User: The target is a ubiquitin-like domain-containing protein from Pseudomonas, possibly just one domain of it: MIIHIELLLGDKFDLDVESSDLISDVKAKIHEKIKDKTSNSIPRQRLIFAGKGLEDGRSLADYSIKEDSTLTLVLKPLDGPISP

The starting design is a 94-residue minibinder: QIRRLRRRAVRYAKREVGRNYRLLGVRVMPFWTLGPGGIESWLIFFVALQDPDRLGVVSVLDLWANVETREVELAQREEVPASDRHLQRLLRSQ

In silico complex, binder last:
């Protein structure tokens, strides 16, 4: 199925995913898709859907993410007192 | 409340780039996560600032705020052209 990944300051792009994919699997696909355009690492990626930060060990199905759903990608702090 | 954390985020951003920078806009995105101690509430502030002596460039800072602790941390800072289309879209969605 096709989902959309949106950055607030940057391009929006599509991913081909399965509903059984884990959030960690999706982050790996994102990294491969955009690593040439931006410097991002999988540990920095945070995916947000319907106001919820998505957990790596859960599937897209667990969040009811479907065809044409849009996920927001932001980069989280790696070092410091708050590292969600 | 969001307005208090917004002021704290802007203060942080000005300390980071320089107090003479002009605030162009702030966008906020709330979200929540499940942590080891339960639900944690977060705000991401996207703060656009500009040195009045360098009008062709805008600094955009992503600041993560924990709603409960009120701690603010810089996640990303980048400088973009003032004409950048994504920046203009961000500023319009005030």
């Amino acid at each position: 199925m096709i989902i959309h990944i949106e950055l607030l300051l940057g391009d929006k792009f599509d991913l081909d995913v399965e509903s059984s994919d884990l959030i960690s699997d999706v982050k790996a696909k994102i990294h491969e898709k955009i690593k040439d355009k931006t410097s991002n690492s999988i540990p920095r990626q945070r995916l947000i859907f319907a106001g919820k930060g998505l957990e790596d060990g859960r599937s897209l199905a667990d969040y009811s993410i479907k065809e044409d759903s849009t996920l927001t990608l932001v980069l989280k702090p790696l070092d410091g007192p708050i590292s969600p | 409340q969001i307005r208090r954390l917004r002021r704290r985020a802007v203060r942080y951003a000005k300390r980071e780039v320089g107090r003479n920078y002009r605030l162009l806009g702030v966008r906020v995105m709330p979200f929540w996560t499940l942590g080891p101690g339960g639900i944690e509430s977060w705000l991401i502030f996207f703060v656009a600032l500009q040195d009045p002596d360098r009008l062709g460039v805008v600094s955009v800072l992503d600041l993560w705020a924990n709603v409960e602790t009120r701690e603010v941390e810089l996640a990303q800072r980048e400088e973009v052209p003032a004409s950048d289309r994504h920046l203009q879209r961000l500023l319009r969605s005030q």

Where do they meet?

Model: The binder lays its strands across a hydrophobic target patch formed by L8, I48 and V74, bordered by R44, R46 and P77. Binder W32 makes backbone hydrogen bonds with target G51 and G53, while the binder's second helix meets target L9, G10 and D11. All structures and binding changes here come from computation, with no measurement to confirm them.

User: What does H86Y, in the binder's second helix, do in the first round?

Model: It is predicted to weaken binding greatly. Histidine rests against target L9, G10 and D11, hydrogen bonding to D11 and the G10 backbone. With tyrosine, no reliable bound arrangement emerges, perhaps because the longer side chain fits this turn poorly. The start remains the parent sequence, the best so far, on which each new mutation is made.

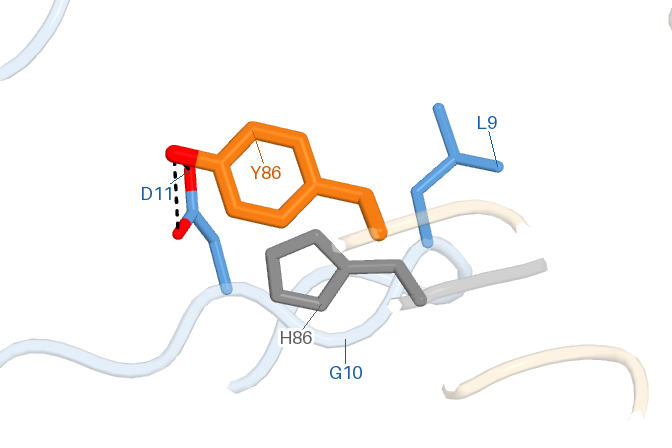
H86Y beside target L9, G10 and D11, with the old side chain gray, the new one orange and target residues blue. Each close-up shows one of several predicted models, with close polar atoms joined by dashes; a bond that most other predictions lack is treated as absent in the text.

User: What about E73F, in the fourth strand?

Model: This mutation is expected to enhance affinity substantially. Glutamate meets only target P77, whereas phenylalanine also reaches G80 and P81, and proline rings plausibly suit an aromatic face. Binder Y12 and E71 gain contacts with this target tail, and binder V72 pairs its backbone with target I82, although binder W64 loses a hydrogen bond to target L75. E73F enters the parent sequence.

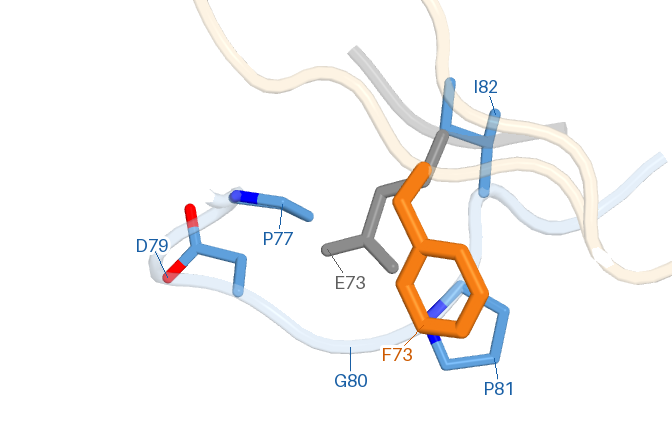
E73F with target P77, G80 and P81.

User: How does H86N compare with that parent sequence?

Model: Predicted binding is about the same, so histidine stays. Asparagine still touches target L9 and G10 and hydrogen bonds to D11, suggesting that a compact polar group can stand in for the ring.

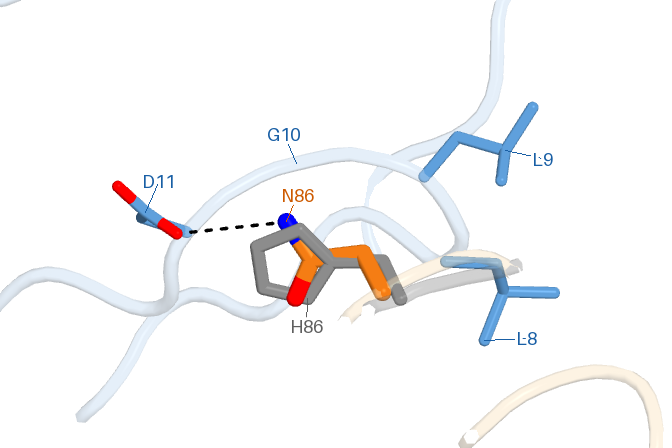
H86N near target L9, G10 and D11.

User: Suppose Y12F in the first helix is combined with W32Y in the first strand?

Model: Together they are expected to reduce affinity sharply. Binder Y12 lies against target I82 and P84, but phenylalanine, lacking the hydroxyl, holds no lasting contact. The backbone bond from binder V72 to target I82 also disappears. Binder Y32 preserves the backbone bonds to target G51 and G53, so the loosened tail is a possible cause, though neither mutation is tested alone.

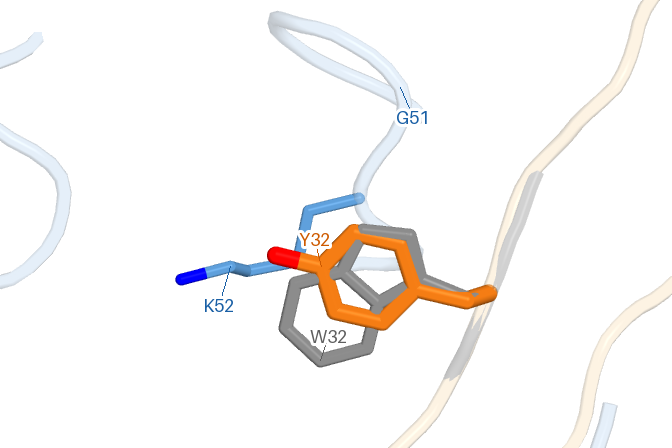
W32Y beside target G51 and K52.

User: And W64G in the third strand, with R89L in the second helix?

Model: The pair is predicted to weaken binding severely, and the binder cannot be placed with confidence. Its W64 spans target R46 and V74 through P77, while its R89 only grazes target L7, L8 and G10. Glycine removes that broad tryptophan surface and may destabilize the strand, but R89L could contribute too.

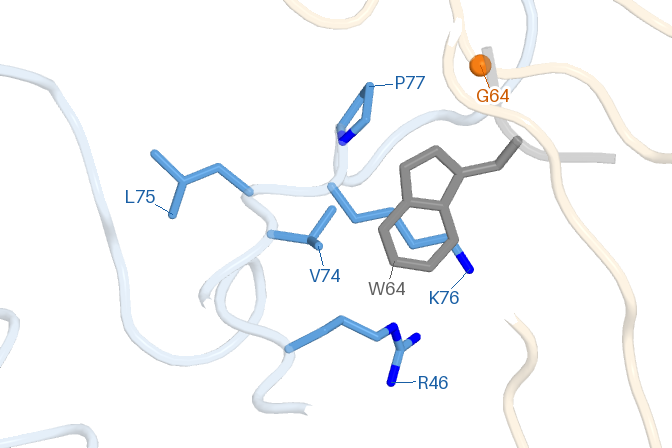
W64G with target R46 and V74 through P77.

User: What happens with A75V, in the fourth strand?

Model: It is expected to reduce affinity by a large margin. Alanine sits against target P77, with its backbone hydrogen bonded to target R44. The valine variant yields no dependable complex, which suggests too little room for a branched side chain.

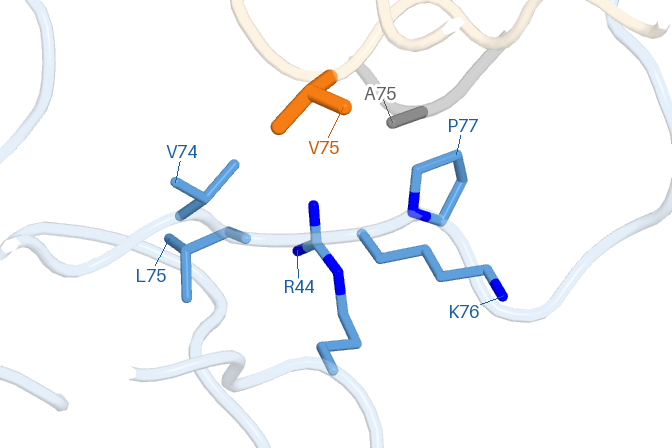
A75V among target R44, K76 and P77.

User: Does L34M, in the first strand, change anything?

Model: Expected affinity is essentially unchanged, and leucine is retained. Both side chains merely brush target E55, whose charged group offers little to either hydrophobic residue.

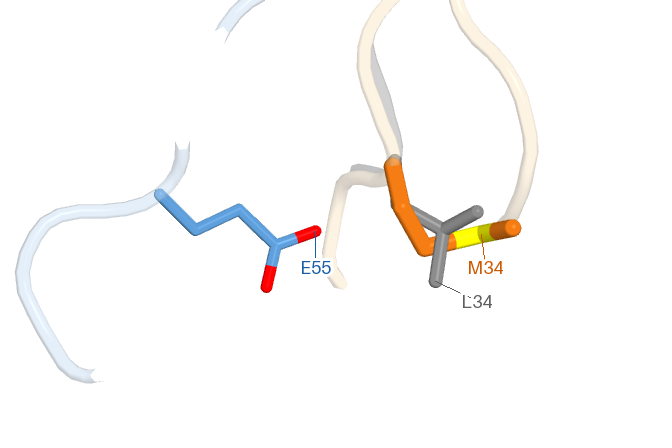
L34M next to target E55.

User: How does F46T, in the second strand, fare?

Model: It is predicted to strengthen binding. Phenylalanine presses against target L8, which threonine hardly reaches. However, binder M29 now contacts that leucine, binder R27 hydrogen bonds to its backbone, and binder V72 adds a backbone bond to target S83. A smaller residue well suited to strands may let its neighbors settle closer, even though binder F31 loses contact with target R46. F46T is carried forward.

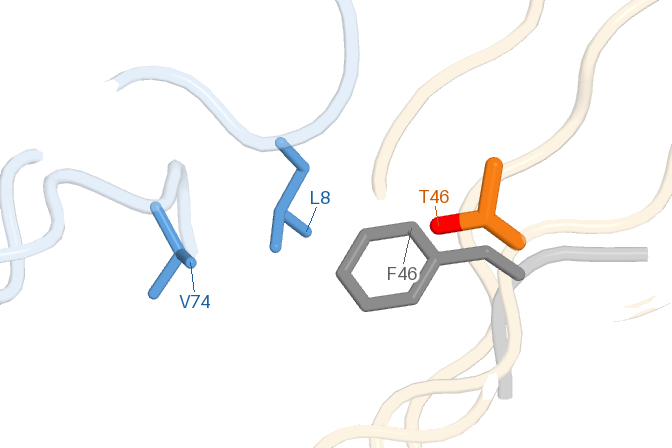
F46T beside target L8 and V74.

User: What does F73L do in the fourth strand?

Model: This swap is expected to reduce affinity. Leucine reaches the same target residues, P77, G80 and P81, but binder Y12 loses target I82, S83 and P84. A flat aromatic ring may position the tail better than a branched aliphatic group does.

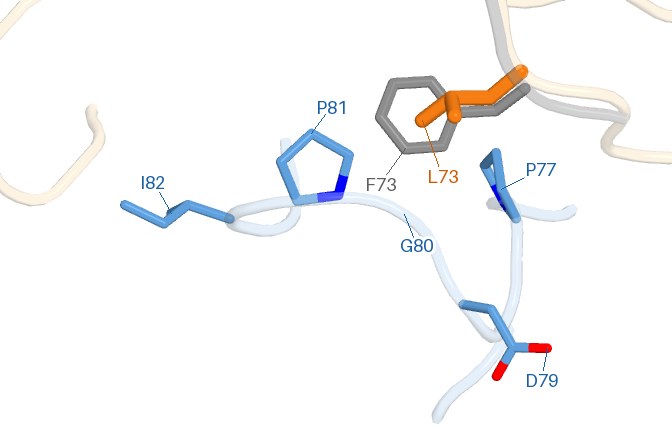
F73L with target P77, G80 and P81.

User: And H86F, back in the second helix?

Model: Binding is predicted to weaken. Phenylalanine covers target L9, G10 and D11 but cannot make histidine's hydrogen bonds to G10 and D11. Taken with tyrosine and asparagine, this suggests that the position needs both polarity and modest size.

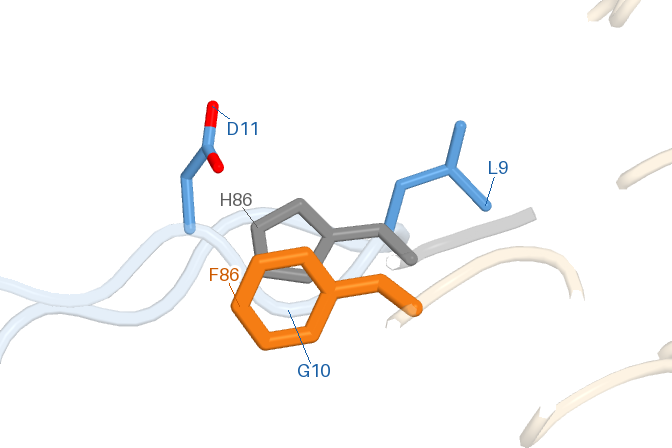
H86F against target L9, G10 and D11.

User: What comes of R15E in the first helix plus A75G in the fourth strand?

Model: This round is expected to reduce affinity greatly. Binder R15 donates a hydrogen bond to the backbone of target I82, which glutamate cannot replace. At binder position 75, glycine only skims target L75 and P77, and the backbone bond to target R44 is gone. Binder V72 also loses its bonds to target S83. Either mutation, or both, could be responsible.

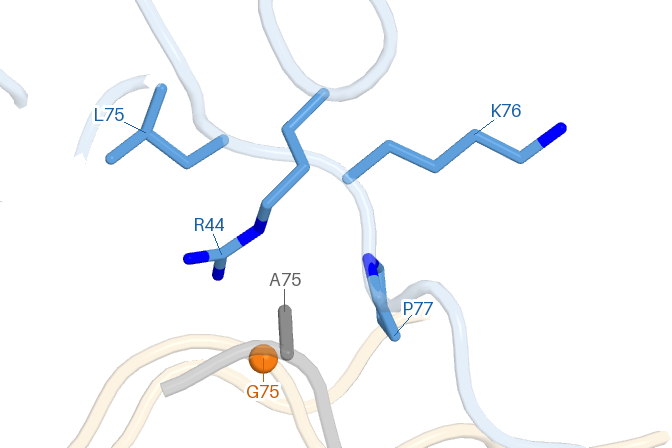
A75G near target R44, L75 and P77.

User: How about F31D, in the first strand, together with A75M?

Model: They are predicted to weaken binding drastically, leaving no trustworthy model of the complex. In the parent sequence, F31 leans on target I48 and A75 on target P77. Aspartate would put a charge against a hydrophobic surface, and methionine may crowd the alanine site, but their effects cannot be separated.

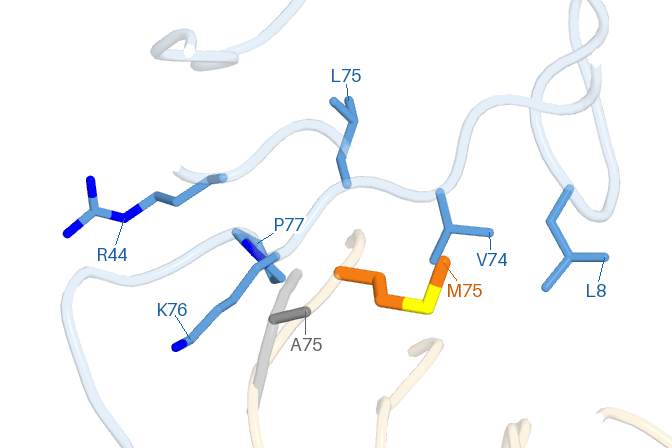
A75M among target R44, V74 and P77.

User: What is the prediction for H86P?

Model: Proline is expected to reduce affinity. It keeps contact with target L9 but gives up the hydrogen bonds to G10 and D11, and it may distort the binder's helix. A new contact between binder L90 and target L9 apparently does not compensate.

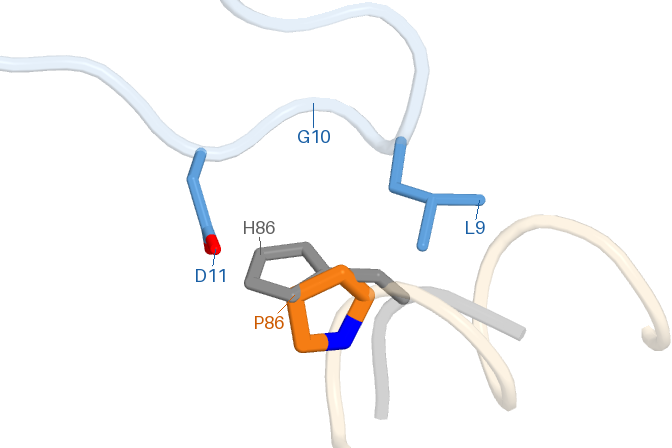
H86P beside target L9, G10 and D11.

User: What about T33E in the first strand with L90F in the second helix?

Model: The combination is predicted to strengthen binding. Threonine scarcely meets target R46 and G53, whereas the longer, negatively charged glutamate forms a salt bridge with R46. Phenylalanine turns a glancing contact with target L9 into fuller hydrophobic packing, though binder V60 loses that leucine. Binder R15 also shifts its hydrogen bonding from target I82 to the backbone of S83 and P84. Neither mutation can be credited alone, and both join the parent sequence.

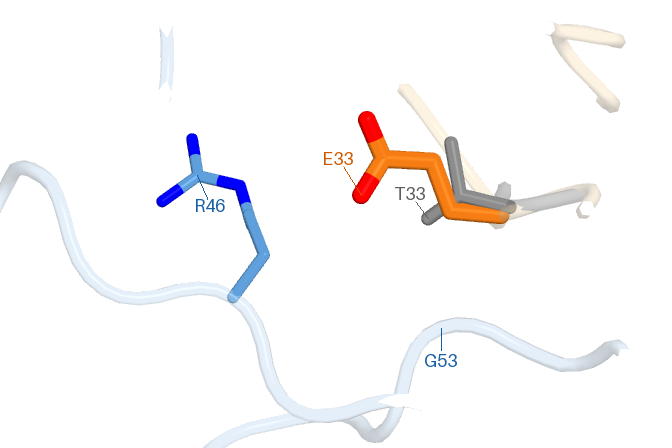
T33E with target R46 and G53.

User: How does V72T, in the fourth strand, compare?

Model: It leaves predicted binding about level. Valine and threonine both pair with target I82 through the backbone, an interaction that need not depend on the side chain. Valine stays.

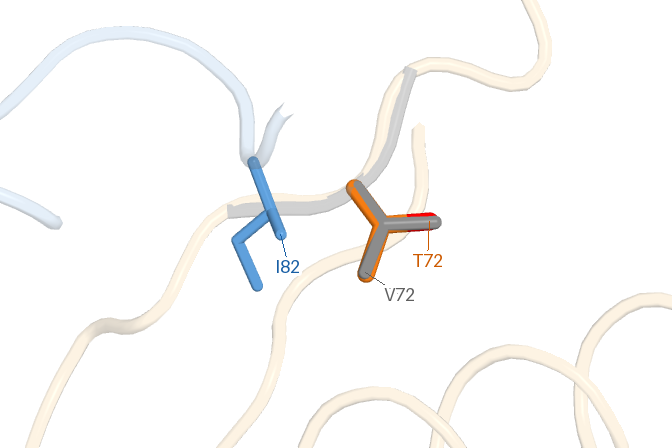
V72T next to target I82.

User: And Y12R, in the first helix?

Model: That mutation is expected to reduce affinity. Tyrosine lies against target I82 and P84, while arginine finds no stable partner, and binder R15 loses its bonds to target S83 and P84. The tyrosine may provide a ledge for the tail that a flexible, charged chain does not.

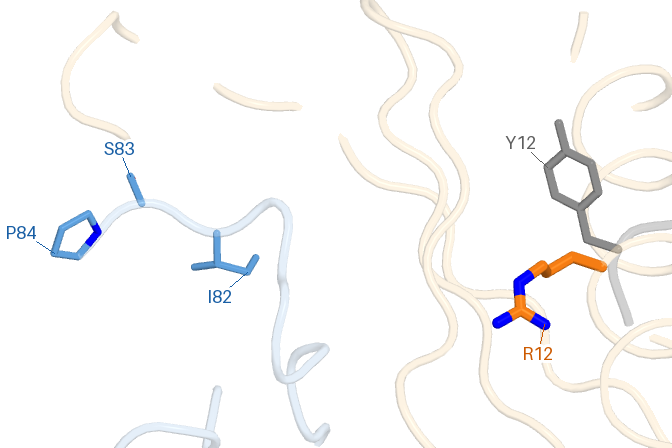
Y12R near target I82, S83 and P84.

User: What if R15Y is paired with I44Y, in the second strand?

Model: Binding is predicted to weaken with this pair. At binder position 15, tyrosine loses arginine's hydrogen bonds to target S83 and P84. At position 44, it keeps isoleucine's contact with target V74 and adds target L8, but binder R27 and M29 lose their hold on that leucine. Crowding there, a looser tail or both could explain the result.

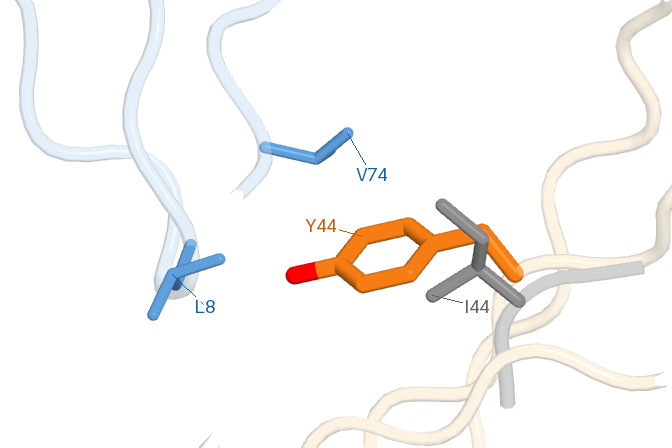
I44Y beside target L8 and V74.

User: What does V72N do?

Model: No appreciable change in affinity is expected, so the parent sequence stands. The backbone bond to target I82 persists with asparagine, again suggesting that the main chain does the work here.

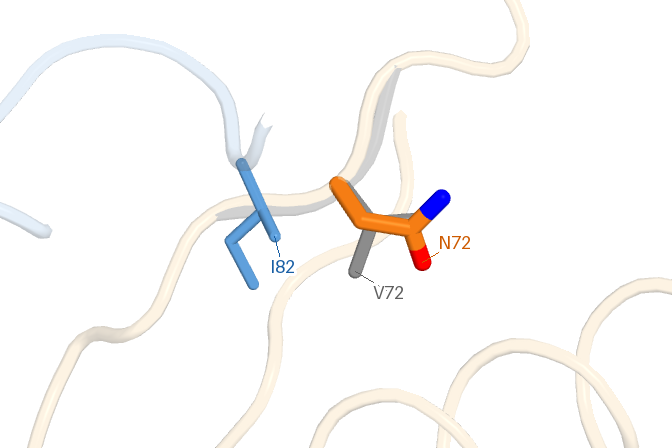
V72N alongside target I82.

User: And F73Y?

Model: Predicted binding holds roughly steady, and phenylalanine is kept. Tyrosine covers the same target P77, G80 and P81, consistent with the aromatic ring mattering and the hydroxyl adding little.

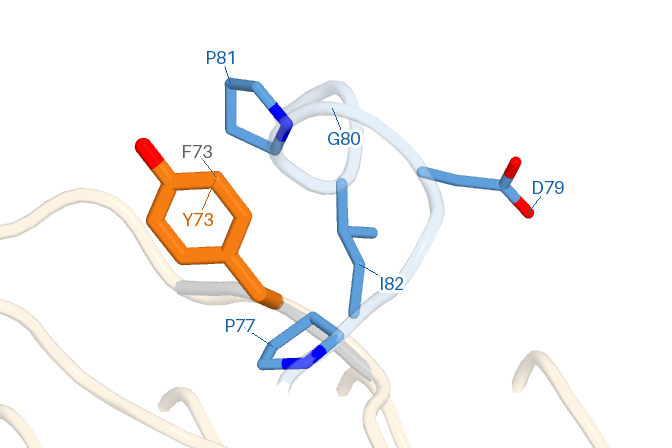
F73Y against target P77, G80 and P81.

User: Which design comes out best overall?

Model: The one carrying F46T, E73F, T33E and L90F, which together are expected to enhance affinity greatly over the start. Its interface is modelled with confidence, and its sequence is: QIRRLRRRAVRYAKREVGRNYRLLGVRVMPFWELGPGGIESWLIFTVALQDPDRLGVVSVLDLWANVETREVFLAQREEVPASDRHLQRFLRSQ

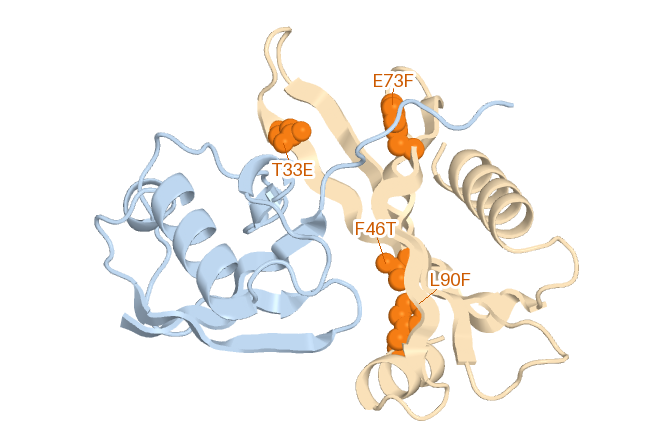
The whole final complex, with the target pale blue, the binder pale orange and side chains that differ from the start as orange spheres.

User: What does this target want from a binder?

Model: The predictions favor hydrophobic cover over target L8, I48 and V74, supplied by binder M29, F31, I44 and W64, with threonine preferred to bulky phenylalanine at binder position 46. Along the target's proline-rich tail, they favor an aromatic ring at binder position 73 and tyrosine at 12, with binder R15 donating hydrogen bonds nearby. Binder positions 32, 72 and 75 bond through their backbones: 72 accepts valine, threonine or asparagine, while 75 does best as alanine.

Near target L9 through D11, binder position 86 suits a compact polar residue, histidine or asparagine, although the best design's model shows only packing there. Binder E33, facing target R46, and binder F90, facing target L9, are favored as a pair.

In the binder, the predictions argue against tyrosine, phenylalanine or proline at 86, valine at 75, glutamate or leucine at 73, and arginine at 12. Stripping away W64, putting a charge at 31 or replacing R15 also looks risky, though that evidence comes only from combined mutations.